# Redesigning a two-helix minibinder around an exposed tryptophan

The most distinctive feature of this site was a lone tryptophan on a surface helix, with small and greasy neighbours on one side and a ring of arginines further out. It belonged to a DUF1795 domain-containing protein from *Nocardioides*, a member of a family named for its unknown function. The binder was a 65-residue minibinder whose two long helices lay across that surface. No binding was measured: every structure and every effect described here was computed by a model.

Target sequence: MPAGWEVHDRPAEGALLVVREPAGADPPAFRANLVVTAVPVGGLSFRDWQAGSDEILARALEDYLLVDLERLSVGGRPGGRRLAHHAGPRGEALTLEQWVTLVDGVGHTLTATVATGRYDELADLLATAAASWRPDPLGGTGAR

Starting binder sequence: ISEKIFLKMLKQILIVILLILEYGLDDDDDDDEDSDVLDEVKKNLKEVYKEFKEELKNKKFFYDD

Backbone model:
Amino acid sequence: MPAGWEVHDRPAEGALLVVREPAGADPPAFRANLVVTAVPVGGLSFRDWQAGSDEILARALEDYLLVDLERLSVGGRPGGRRLAHHAGPRGEALTLEQWVTLVDGVGHTLTATVATGRYDELADLLATAAASWRPDPLGGTGAR
Amino acid sequence: ISEKIFLKMLKQILIVILLILEYGLDDDDDDDEDSDVLDEVKKNLKEVYKEFKEELKNKKFFYDD
């Protein structure tokens, strides 16, 4: 996770972690944050999990615009990355970036949100956080 | 997509959206303005949840075609 960011452990039901950029001397109007979640999806395929997720996001976020979808390795496992824009409740232009992987019927998601005008500034920091992110490991096959 | 799995996904995503906005907009000196905005977001997300749940109650599942 980004160095010096605030860490909030299990801030709500179903949320494992939130990290938020520090306010600093010049606090931004929207403070960038990362949210970690894990949701049991049973036998749902990665494709169906992501299609259902995108349908919900499009209905729940104002002015949702999907910018990019790509398959890539997440935590050493097959996964995906989503990049999207949406409007915040004060009319802010926001950028949402997600890294997702499906492990033993559990969908793991890292969700980054930043003000769109700051995405270029923060993109490398977010990518570094995602590369270091390790979703909960599977139960050990030889361990008890 | 089964009804129960979709509702779990729905709840989780709505929680994430609320957390994103709470943590992104949370300033010490704007509790009455941000409180009103966040209350409106909660109300809207509750309506989104209700709409999806009603669609599922009408036995209209997402097609797996």
């Amino acid at each position: 996770m980004p160095a010096g960011w605030e860490v909030h452990d299990r801030p709500a039901e179903g949320a494992l972690l939130v990290v938020r950029e520090p306010a600093g001397a010049d606090p931004p109007a929207f403070r960038a944050n990362l949210v970690v979640t894990a949701v049991p999806v049973g036998g749902l395929s990665f494709r169906d999990w992501q299609a259902g997720s995108d349908e919900i996001l499009a209905r729940a976020l104002e002015d949702y615009l999907l910018v990019d979808l790509e398959r890539l390795s997440v935590g050493g496992r097959p996964g995906g990355r989503r990049l999207a824009h949406h409007a915040g409740p004060r009319g802010e232009a926001l950028t949402l970036e997600q890294w997702v992987t499906l492990v033993d019927g559990v969908g793991h998601t890292l969700t980054a949100t930043v003000a769109t005008g700051r995405y270029d500034e923060l993109a490398d920091l977010l990518a570094t956080a995602a590369a270091s992110w390790r979703p909960d490991p599977l139960g050990g096959t030889g361990a008890r | 997509i089964s009804e129960k799995i979709f509702l779990k996904m729905l709840k989780q995503i709505l929680i994430v959206i609320l957390l994103i906005l709470e943590y992104g907009l949370d300033d010490d000196d704007d509790d009455d303005e941000d409180s009103d905005v966040l209350d409106e977001v909660k109300k809207n997300l509750k309506e989104v949840y209700k709409e999806f749940k009603e669609e599922l109650k009408n036995k209209k599942f997402f097609y797996d075609d």

In the starting model, the binder's Met9 packed against the target's Trp49, Val41 and Gly52. Ile13 and Phe6, also on helix 1, covered the target's Ile56, while Val16 and Ile20 ran over its strands. At the far end of helix 1, Tyr23 lay among the target's His8, Val18 and Arg20, and Gly24 paired backbone to backbone with Arg31. Helix 2 contributed Glu51 and Glu55, both salt-bridged to the target's Arg59. This design was the first running best.

## 1. Ile15 to Met, Ile20 to Thr, Asn44 to Lys

The first step made two swaps on helix 1, Ile15 to Met and Ile20 to Thr, and one on helix 2, Asn44 to Lys. Predicted affinity was about level, so the running best stayed as it was. Ile15 had only grazed the target's Ala12 and Glu13; Met15 packed on Gly14 and Ala15. Thr20 kept the backbone hydrogen bond to Asn33 but gave up Ile20's packing on Thr113. Lys44 formed a new salt bridge with the target's Glu62, as opposite charges can. Small losses elsewhere, including Gln12's packing on Gly14, may have offset these gains.

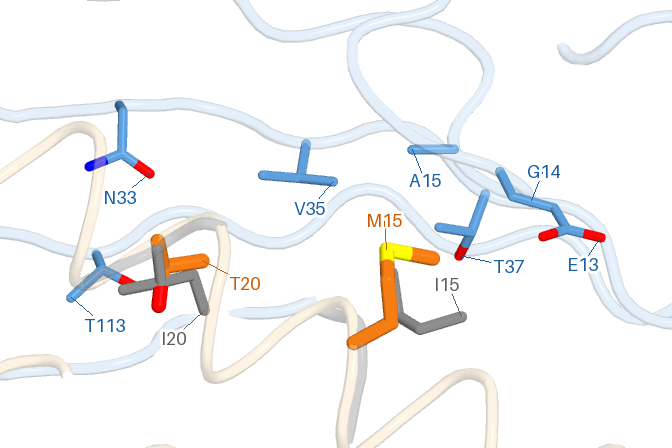
The swaps Ile20 to Thr and Ile15 to Met, with old side chains in gray, new ones in orange and target residues including Gly14, Asn33 and Thr113 in blue. Only one of the repeated predictions is pictured each time, with dashes for its possible hydrogen bonds; the text follows the consensus of the predictions, so the two can differ.

## 2. Val16 to Asn, Val37 to Leu, Phe52 to Val

This step placed Val16 to Asn in the middle of helix 1, and Val37 to Leu and Phe52 to Val on helix 2. The design scored about level with the running best, which was kept. Val16 had packed on the target's Val35, Thr37 and Thr111; Asn16 held only Thr37. Val52 merely grazed Arg59, where Phe52 had also covered Glu55 and Ile56. Leu37 added Arg90 to the existing contact with Pro89, and Ile20 picked up Thr111. The contacts alone do not explain why so much lost packing cost so little.

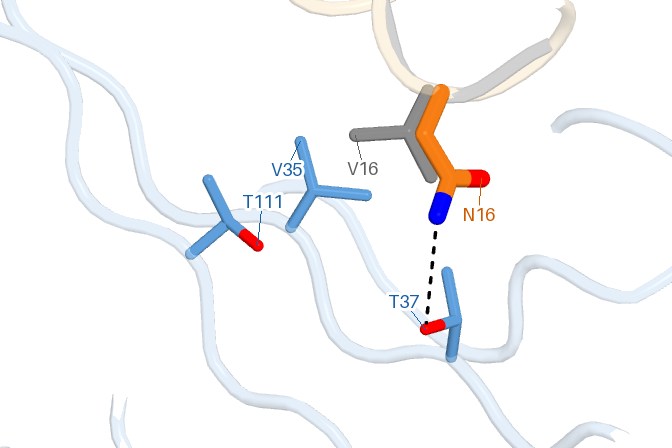
The swap Val16 to Asn, shown with the target's Val35, Thr37 and Thr111.

## 3. Phe6 to Ile, Glu51 to Pro, Phe62 to Met

Here Phe6 to Ile changed the start of helix 1, while Glu51 to Pro and Phe62 to Met changed the later part of helix 2. The set was predicted to impair binding, and none of it was carried forward. Phe6 had packed on the target's Ile56, which Ile6 only brushed. Pro51 had no steady contact, whereas Glu51 had been salt-bridged to Arg59. Met62 did gain packing on Gly52. Losing a negative charge opposite an arginine probably contributed, though the three swaps cannot be separated.

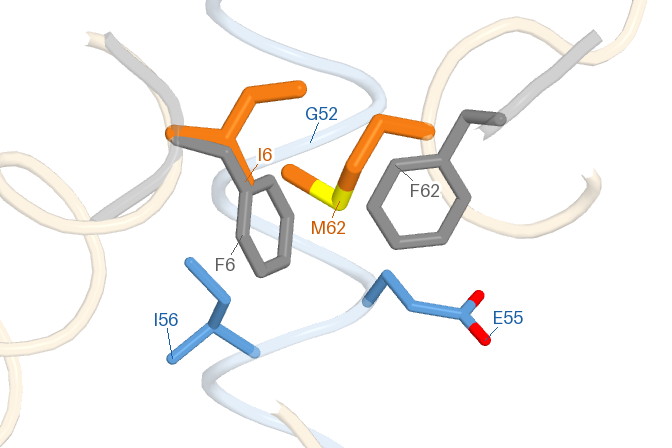
The swaps Phe62 to Met and Phe6 to Ile, beside the target's Gly52, Glu55 and Ile56.

## 4. Gly24 to Trp, Asp26 to Glu, Phe62 to Glu

Two swaps fell at the end of helix 1 and the loop after it, Gly24 to Trp and Asp26 to Glu; the third, Phe62 to Glu, lay on helix 2. By the model, this version was far less likely to bind, and the running best stood. Gly24 had shared a backbone-to-backbone hydrogen bond with the target's Arg31, and Asp26 a salt bridge with Arg20. The model no longer placed the binder with any certainty, so the new contacts could not be read. Tryptophan's bulk at a site held by glycine is the likeliest problem.

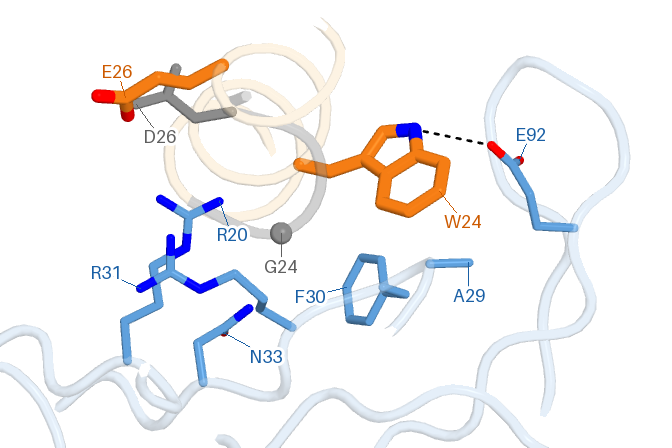
The swaps Gly24 to Trp and Asp26 to Glu, with the target's Arg20, Phe30 and Arg31 among the residues drawn.

## 5. Ile20 to Asn, Gly24 to Ala, Leu45 to Thr

Ile20 to Asn and Gly24 to Ala altered helix 1, and Leu45 to Thr altered helix 2, where Leu45 had only grazed the target's Ala60. Predicted affinity was much lower, and the running best did not change. Once more the binder's placement became unreliable, leaving no new contacts to compare. Before the step, Ile20 had packed on Thr113 and hydrogen-bonded to Asn33 through its backbone, beside Gly24's pairing with Arg31. Either helix 1 swap could have disturbed this stretch; the result does not say which.

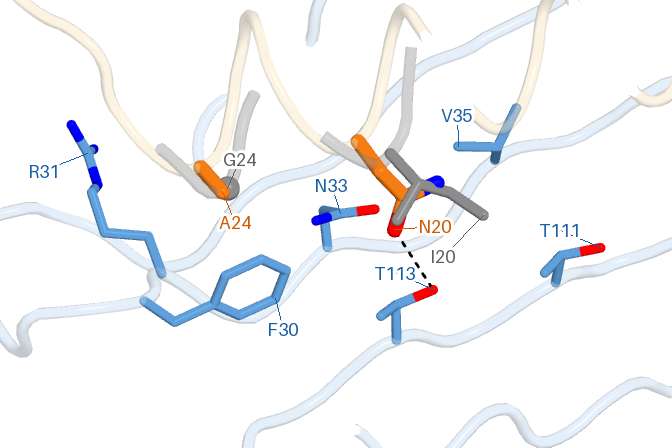
The swaps Ile20 to Asn and Gly24 to Ala, near the target's Arg31, Asn33 and Thr113.

## 6. Gln12 to Ser, Ile20 to Thr, Phe52 to Met

The step combined Gln12 to Ser and Ile20 to Thr on helix 1 with Phe52 to Met on helix 2. It was predicted to improve binding, and all three swaps were carried into a new running best. Ser12 kept packing on the target's Val39 but lost Gln12's hydrogen bond to the backbone of Gly14. Thr20 kept its backbone bond to Asn33 and added side-chain hydrogen bonds to Asn33 and Thr113, which isoleucine cannot make. Met52 still covered Ile56 and Arg59 without touching Glu55, and Leu19 gained Val18 and Val35. Because Ile20 to Thr had also been present in the level first step, the gain cannot be credited to it alone.

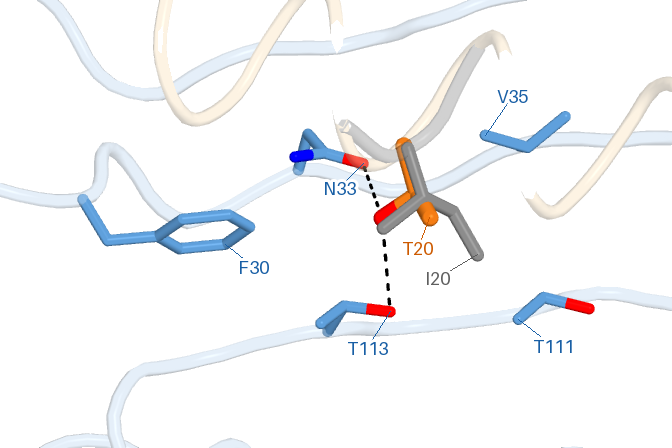
The swap Ile20 to Thr, shown with the target's Asn33, Val35 and Thr113.

## 7. Ile1 to Met, Leu25 to Tyr, Phe61 to His

Ile1 to Met lay in the leading loop, Leu25 to Tyr near the end of helix 1, and Phe61 to His near the end of helix 2. The modelled interaction got stronger, so these three swaps also joined the running best. Met1 packed on the target's Leu44 just as Ile1 had, and residue 61 had no steady contact before or after. Tyr25 changed most: it kept Phe30 and Pro89, added packing on Arg90 and Glu92, and hydrogen-bonded to Glu92. Tyrosine's mix of aromatic ring and polar group plausibly suited this patch, even as Thr20's side-chain hydrogen bonds disappeared.

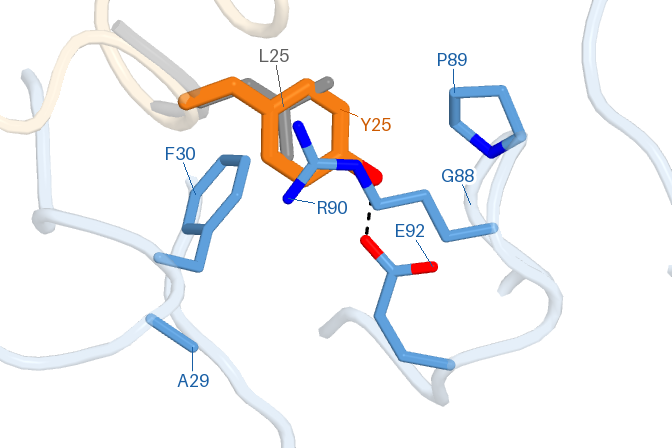
The swap Leu25 to Tyr, among the target's Phe30, Pro89, Arg90 and Glu92.

## 8. Leu21 to Phe, Asp29 to Ser, Asn44 to Lys

This step took Leu21 to Phe on helix 1, Asp29 to Ser in the loop between the helices, and Asn44 to Lys on helix 2. The outcome was no clear change in predicted affinity, and the running best was retained. Leu21 had packed on the target's Pro89; the larger Phe21 also reached His86 and Leu94. Residue 29 stayed clear of the target, and Lys44 again paired with Glu62. The added contacts brought no visible benefit, for reasons the model's contacts do not show.

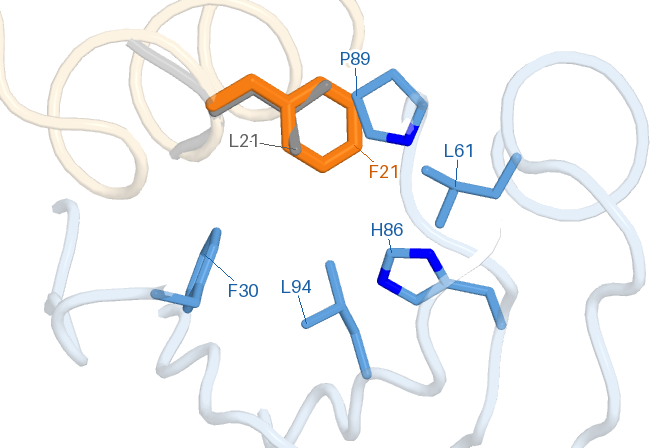
The swap Leu21 to Phe, shown with the target's His86, Pro89 and Leu94.

## 9. Phe6 to Trp, Ile17 to His, Tyr25 to Phe

All three swaps, Phe6 to Trp, Ile17 to His and Tyr25 to Phe, sat on helix 1. The result scored below the running best, which remained in place. Trp6 still packed on the target's Ile56 and His17 on Leu61. Phe25 kept Phe30, Pro89 and Glu92 but lost Arg90 and the hydrogen bond to Glu92, a bond phenylalanine's side chain cannot form. That may be part of the cost, alongside contacts lost by Ser12, Val16 and Leu19.

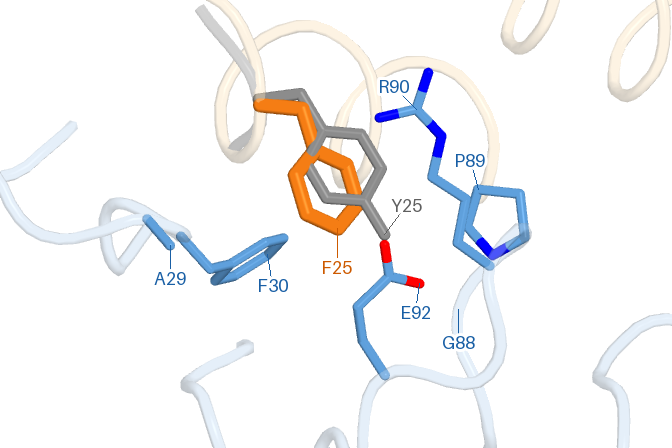
The swap Tyr25 to Phe, beside the target's Phe30, Pro89, Arg90 and Glu92.

## 10. Met9 to Ile, Gly24 to Glu, Asp26 to Gly

Met9 to Ile and Gly24 to Glu changed helix 1, and Asp26 to Gly changed the following loop. The modelled interaction became much weaker, and nothing was carried forward. Ile9 still packed on the target's Val41 and Trp49, exchanging Gly52 for Ile56. Asp26's salt bridge with Arg20 vanished, yet Glu24 formed one with the same arginine and hydrogen-bonded to the backbone of Arg31. Tyr23 lost its packing on Pro11 and Asn33. On paper the exchange looks nearly even, so the contacts do not account for the size of the fall.

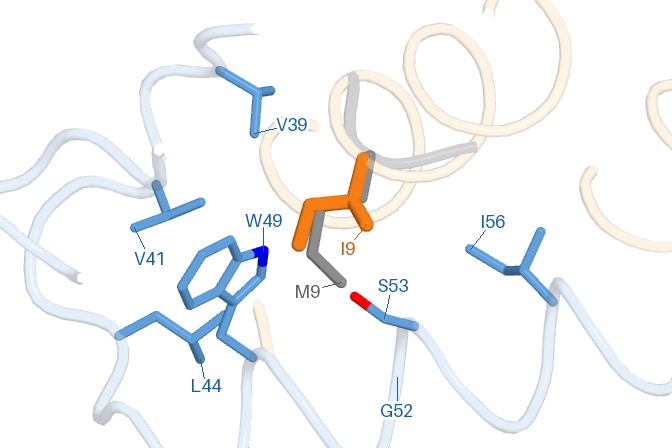
The swap Met9 to Ile, around the target's Val41, Trp49, Gly52 and Ile56.

## 11. Met9 to Phe, Lys11 to Arg, Tyr25 to Gln

Helix 1 took all three swaps: Met9 to Phe, Lys11 to Arg and Tyr25 to Gln. Binding was predicted to be impaired, leaving the running best unchanged. Phe9 kept the target's Trp49 and Gly52 and gained Ser53 and Ile56, but lost Val41. Residue 11 had no steady contact in either form. Gln25 hydrogen-bonded to Arg90, and its backbone to Arg20, but the packing on Phe30, Pro89 and Glu92 was gone. Losing an aromatic ring from that greasy patch may explain some of the drop.

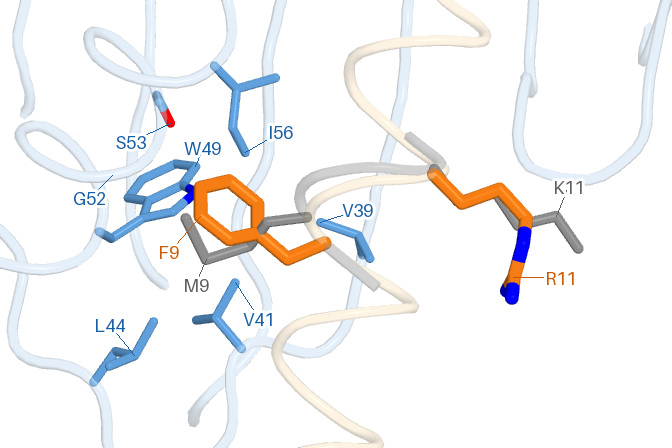
The swaps Met9 to Phe and Lys11 to Arg, near the target's Val41, Trp49 and Ser53.

## 12. Ile5 to Met, Val41 to Pro, Glu51 to Phe

Ile5 to Met fell early on helix 1, with Val41 to Pro and Glu51 to Phe on helix 2. The design was less likely to bind, by the model, and was set aside. Met5 extended its packing from the target's Val41 to Gly42 and Leu44, and the binder's Pro41 still touched Pro89. Phe51 packed on Arg59 but could not replace Glu51's salt bridge. The binder's Glu55 also came close to the target's Glu55, and two like charges repel. These electrostatic changes probably outweighed Met5's extra packing.

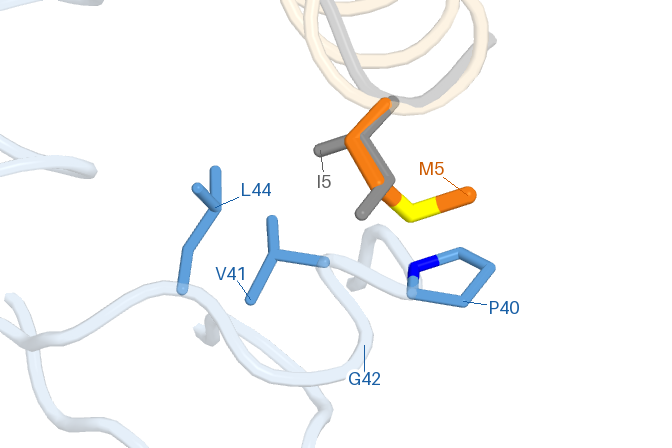
The swap Ile5 to Met, shown with the target's Val41, Gly42 and Leu44.

## 13. Ile13 to Leu, Asp28 to Asn, Val48 to Ile

The swaps were Ile13 to Leu on helix 1, Asp28 to Asn in the connecting loop, and Val48 to Ile on helix 2. Predicted affinity held about level, and the running best was not replaced. Leu13 packed on the same three target residues as Ile13: Ser53, Ile56 and Leu57. Ile48 stayed on Ala60, and residue 28 remained free of steady contact. Swapping one greasy side chain for another of similar size would be expected to change little.

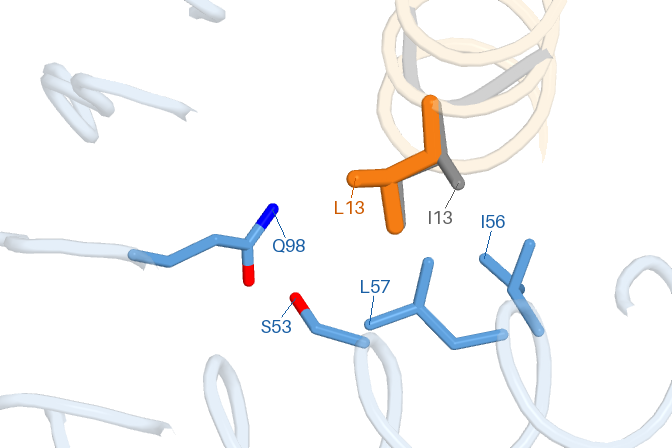
The swap Ile13 to Leu, beside the target's Ser53, Ile56 and Leu57.

## 14. Ile13 to Thr, Ile17 to Asp, Glu55 to Asp

Ile13 to Thr and Ile17 to Asp were neighbouring swaps on helix 1, joined by Glu55 to Asp on helix 2. The combination was predicted to impair binding severely, so the running best stood. Thr13 kept the target's Ile56 and Leu57 but lost Ser53. Asp17 still lay against Leu61, and Asp55 kept the salt bridge with Arg59. A charge pressed against a leucine is a poor match and a plausible cause, though Ile13 to Thr also removed greasy surface.

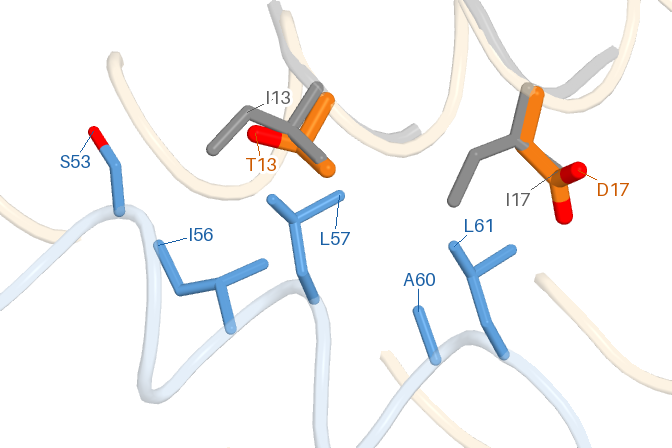
The swaps Ile13 to Thr and Ile17 to Asp, among the target's Ser53, Ile56, Leu57 and Leu61.

## 15. Tyr23 to Leu, Gly24 to Asn, Met52 to Leu

Tyr23 to Leu and Gly24 to Asn sat side by side at the end of helix 1, with Met52 to Leu on helix 2. Predicted affinity was far lower, and no swap was kept. Leu23 lost the target's Pro11 but kept His8, Val18, Arg20, Asn33 and the backbone hydrogen bond to Arg20. Asn24 hydrogen-bonded to the backbone of Arg31 in place of glycine's backbone pairing. Leu52 kept only Arg59, losing Glu55 and Ile56. Every step that gave residue 24 a side chain had now fallen far, which suggests there is little room for one, although other swaps were always present.

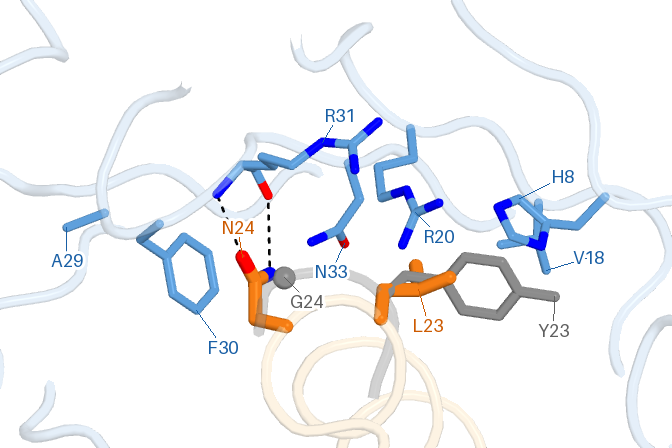
The swaps Tyr23 to Leu and Gly24 to Asn, near the target's His8, Arg20, Phe30 and Arg31.

## 16. Met9 to Ile, Ile15 to Met, Thr20 to Ile

This step made Met9 to Ile, Ile15 to Met and Thr20 to Ile, all on helix 1. It was predicted to bind about as well as the running best, which was kept. Ile9 held the target's Val41 and Trp49 but lost Gly52. Met15 packed on Gly14 and Ala15, and Ile20 retained both the backbone bond to Asn33 and the packing on Thr113. All three exchanges kept side chains able to make greasy contact, which may be why little changed. Met9 to Ile therefore seems unlikely to have caused the large fall in step 10.

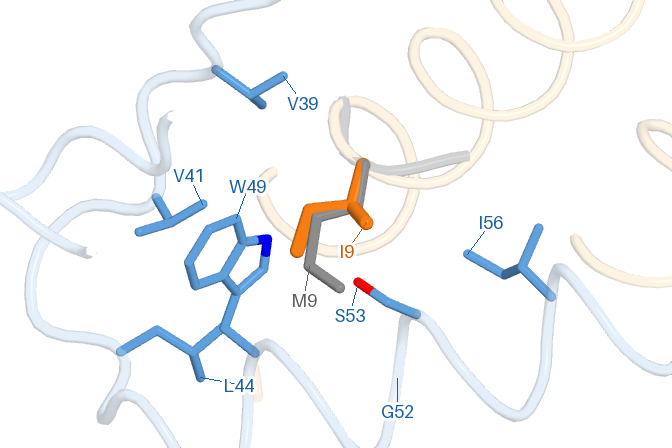
The swap Met9 to Ile, shown with the target's Val41, Trp49 and Gly52.

## The best design overall

The best design was the running best set in step 7. It differed from the start by Ile1 to Met, Gln12 to Ser, Ile20 to Thr, Leu25 to Tyr, Phe52 to Met and Phe61 to His. It was predicted to bind better than the starting design, with a confidently modelled interface.

Final binder sequence: MSEKIFLKMLKSILIVILLTLEYGYDDDDDDDEDSDVLDEVKKNLKEVYKEMKEELKNKKHFYDD

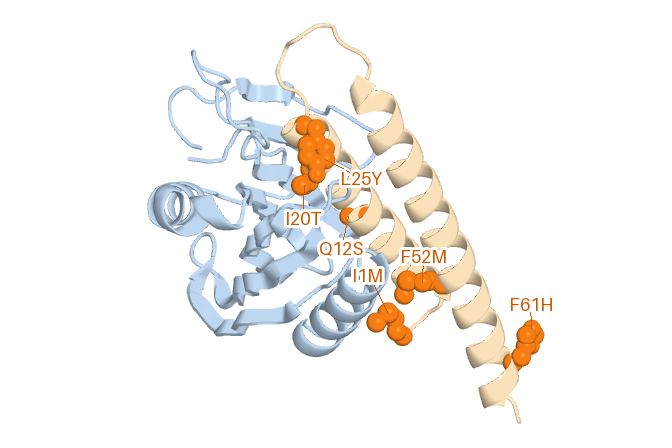
The whole final complex, with the target in pale blue, the binder in pale orange and the side chains that differ from the start as orange spheres.

## What this target wants from a binder

The predictions favor a greasy face on helix 1 against the target's Val41, Trp49, Ile56 and Leu61. Position 9 suited Met or Ile; Phe appeared only in a losing set. Position 13 accepted Ile or Leu, while Thr there and Asp at 17 shared a large loss. Phe6 is best kept, since both Ile and Trp came with worse predictions. Position 20 looked tolerant of Ile or Thr, and Asn at 16 was unexpectedly harmless in its set.

The clearest warning concerned Gly24, beside the target's Arg31: Trp, Ala, Glu and Asn all accompanied large losses, so glycine is the safe choice. Next to it, position 25 favored Tyr, which offers both a ring for Phe30 and Pro89 and a hydrogen bond to Glu92. Phe and Gln, each supplying only part of that, came with worse predictions.

On helix 2, a negative charge at 51 is favored opposite Arg59; Pro and Phe there both belonged to losing sets. At 52, Met belonged to an improved set and Val to a level one, while Leu's large loss was shared with a change at Gly24. Extra contacts at the rim, such as Lys44 with Glu62 or Phe21 with His86, brought no predicted gain. Most swaps were tested in company, so these are leanings, not proofs.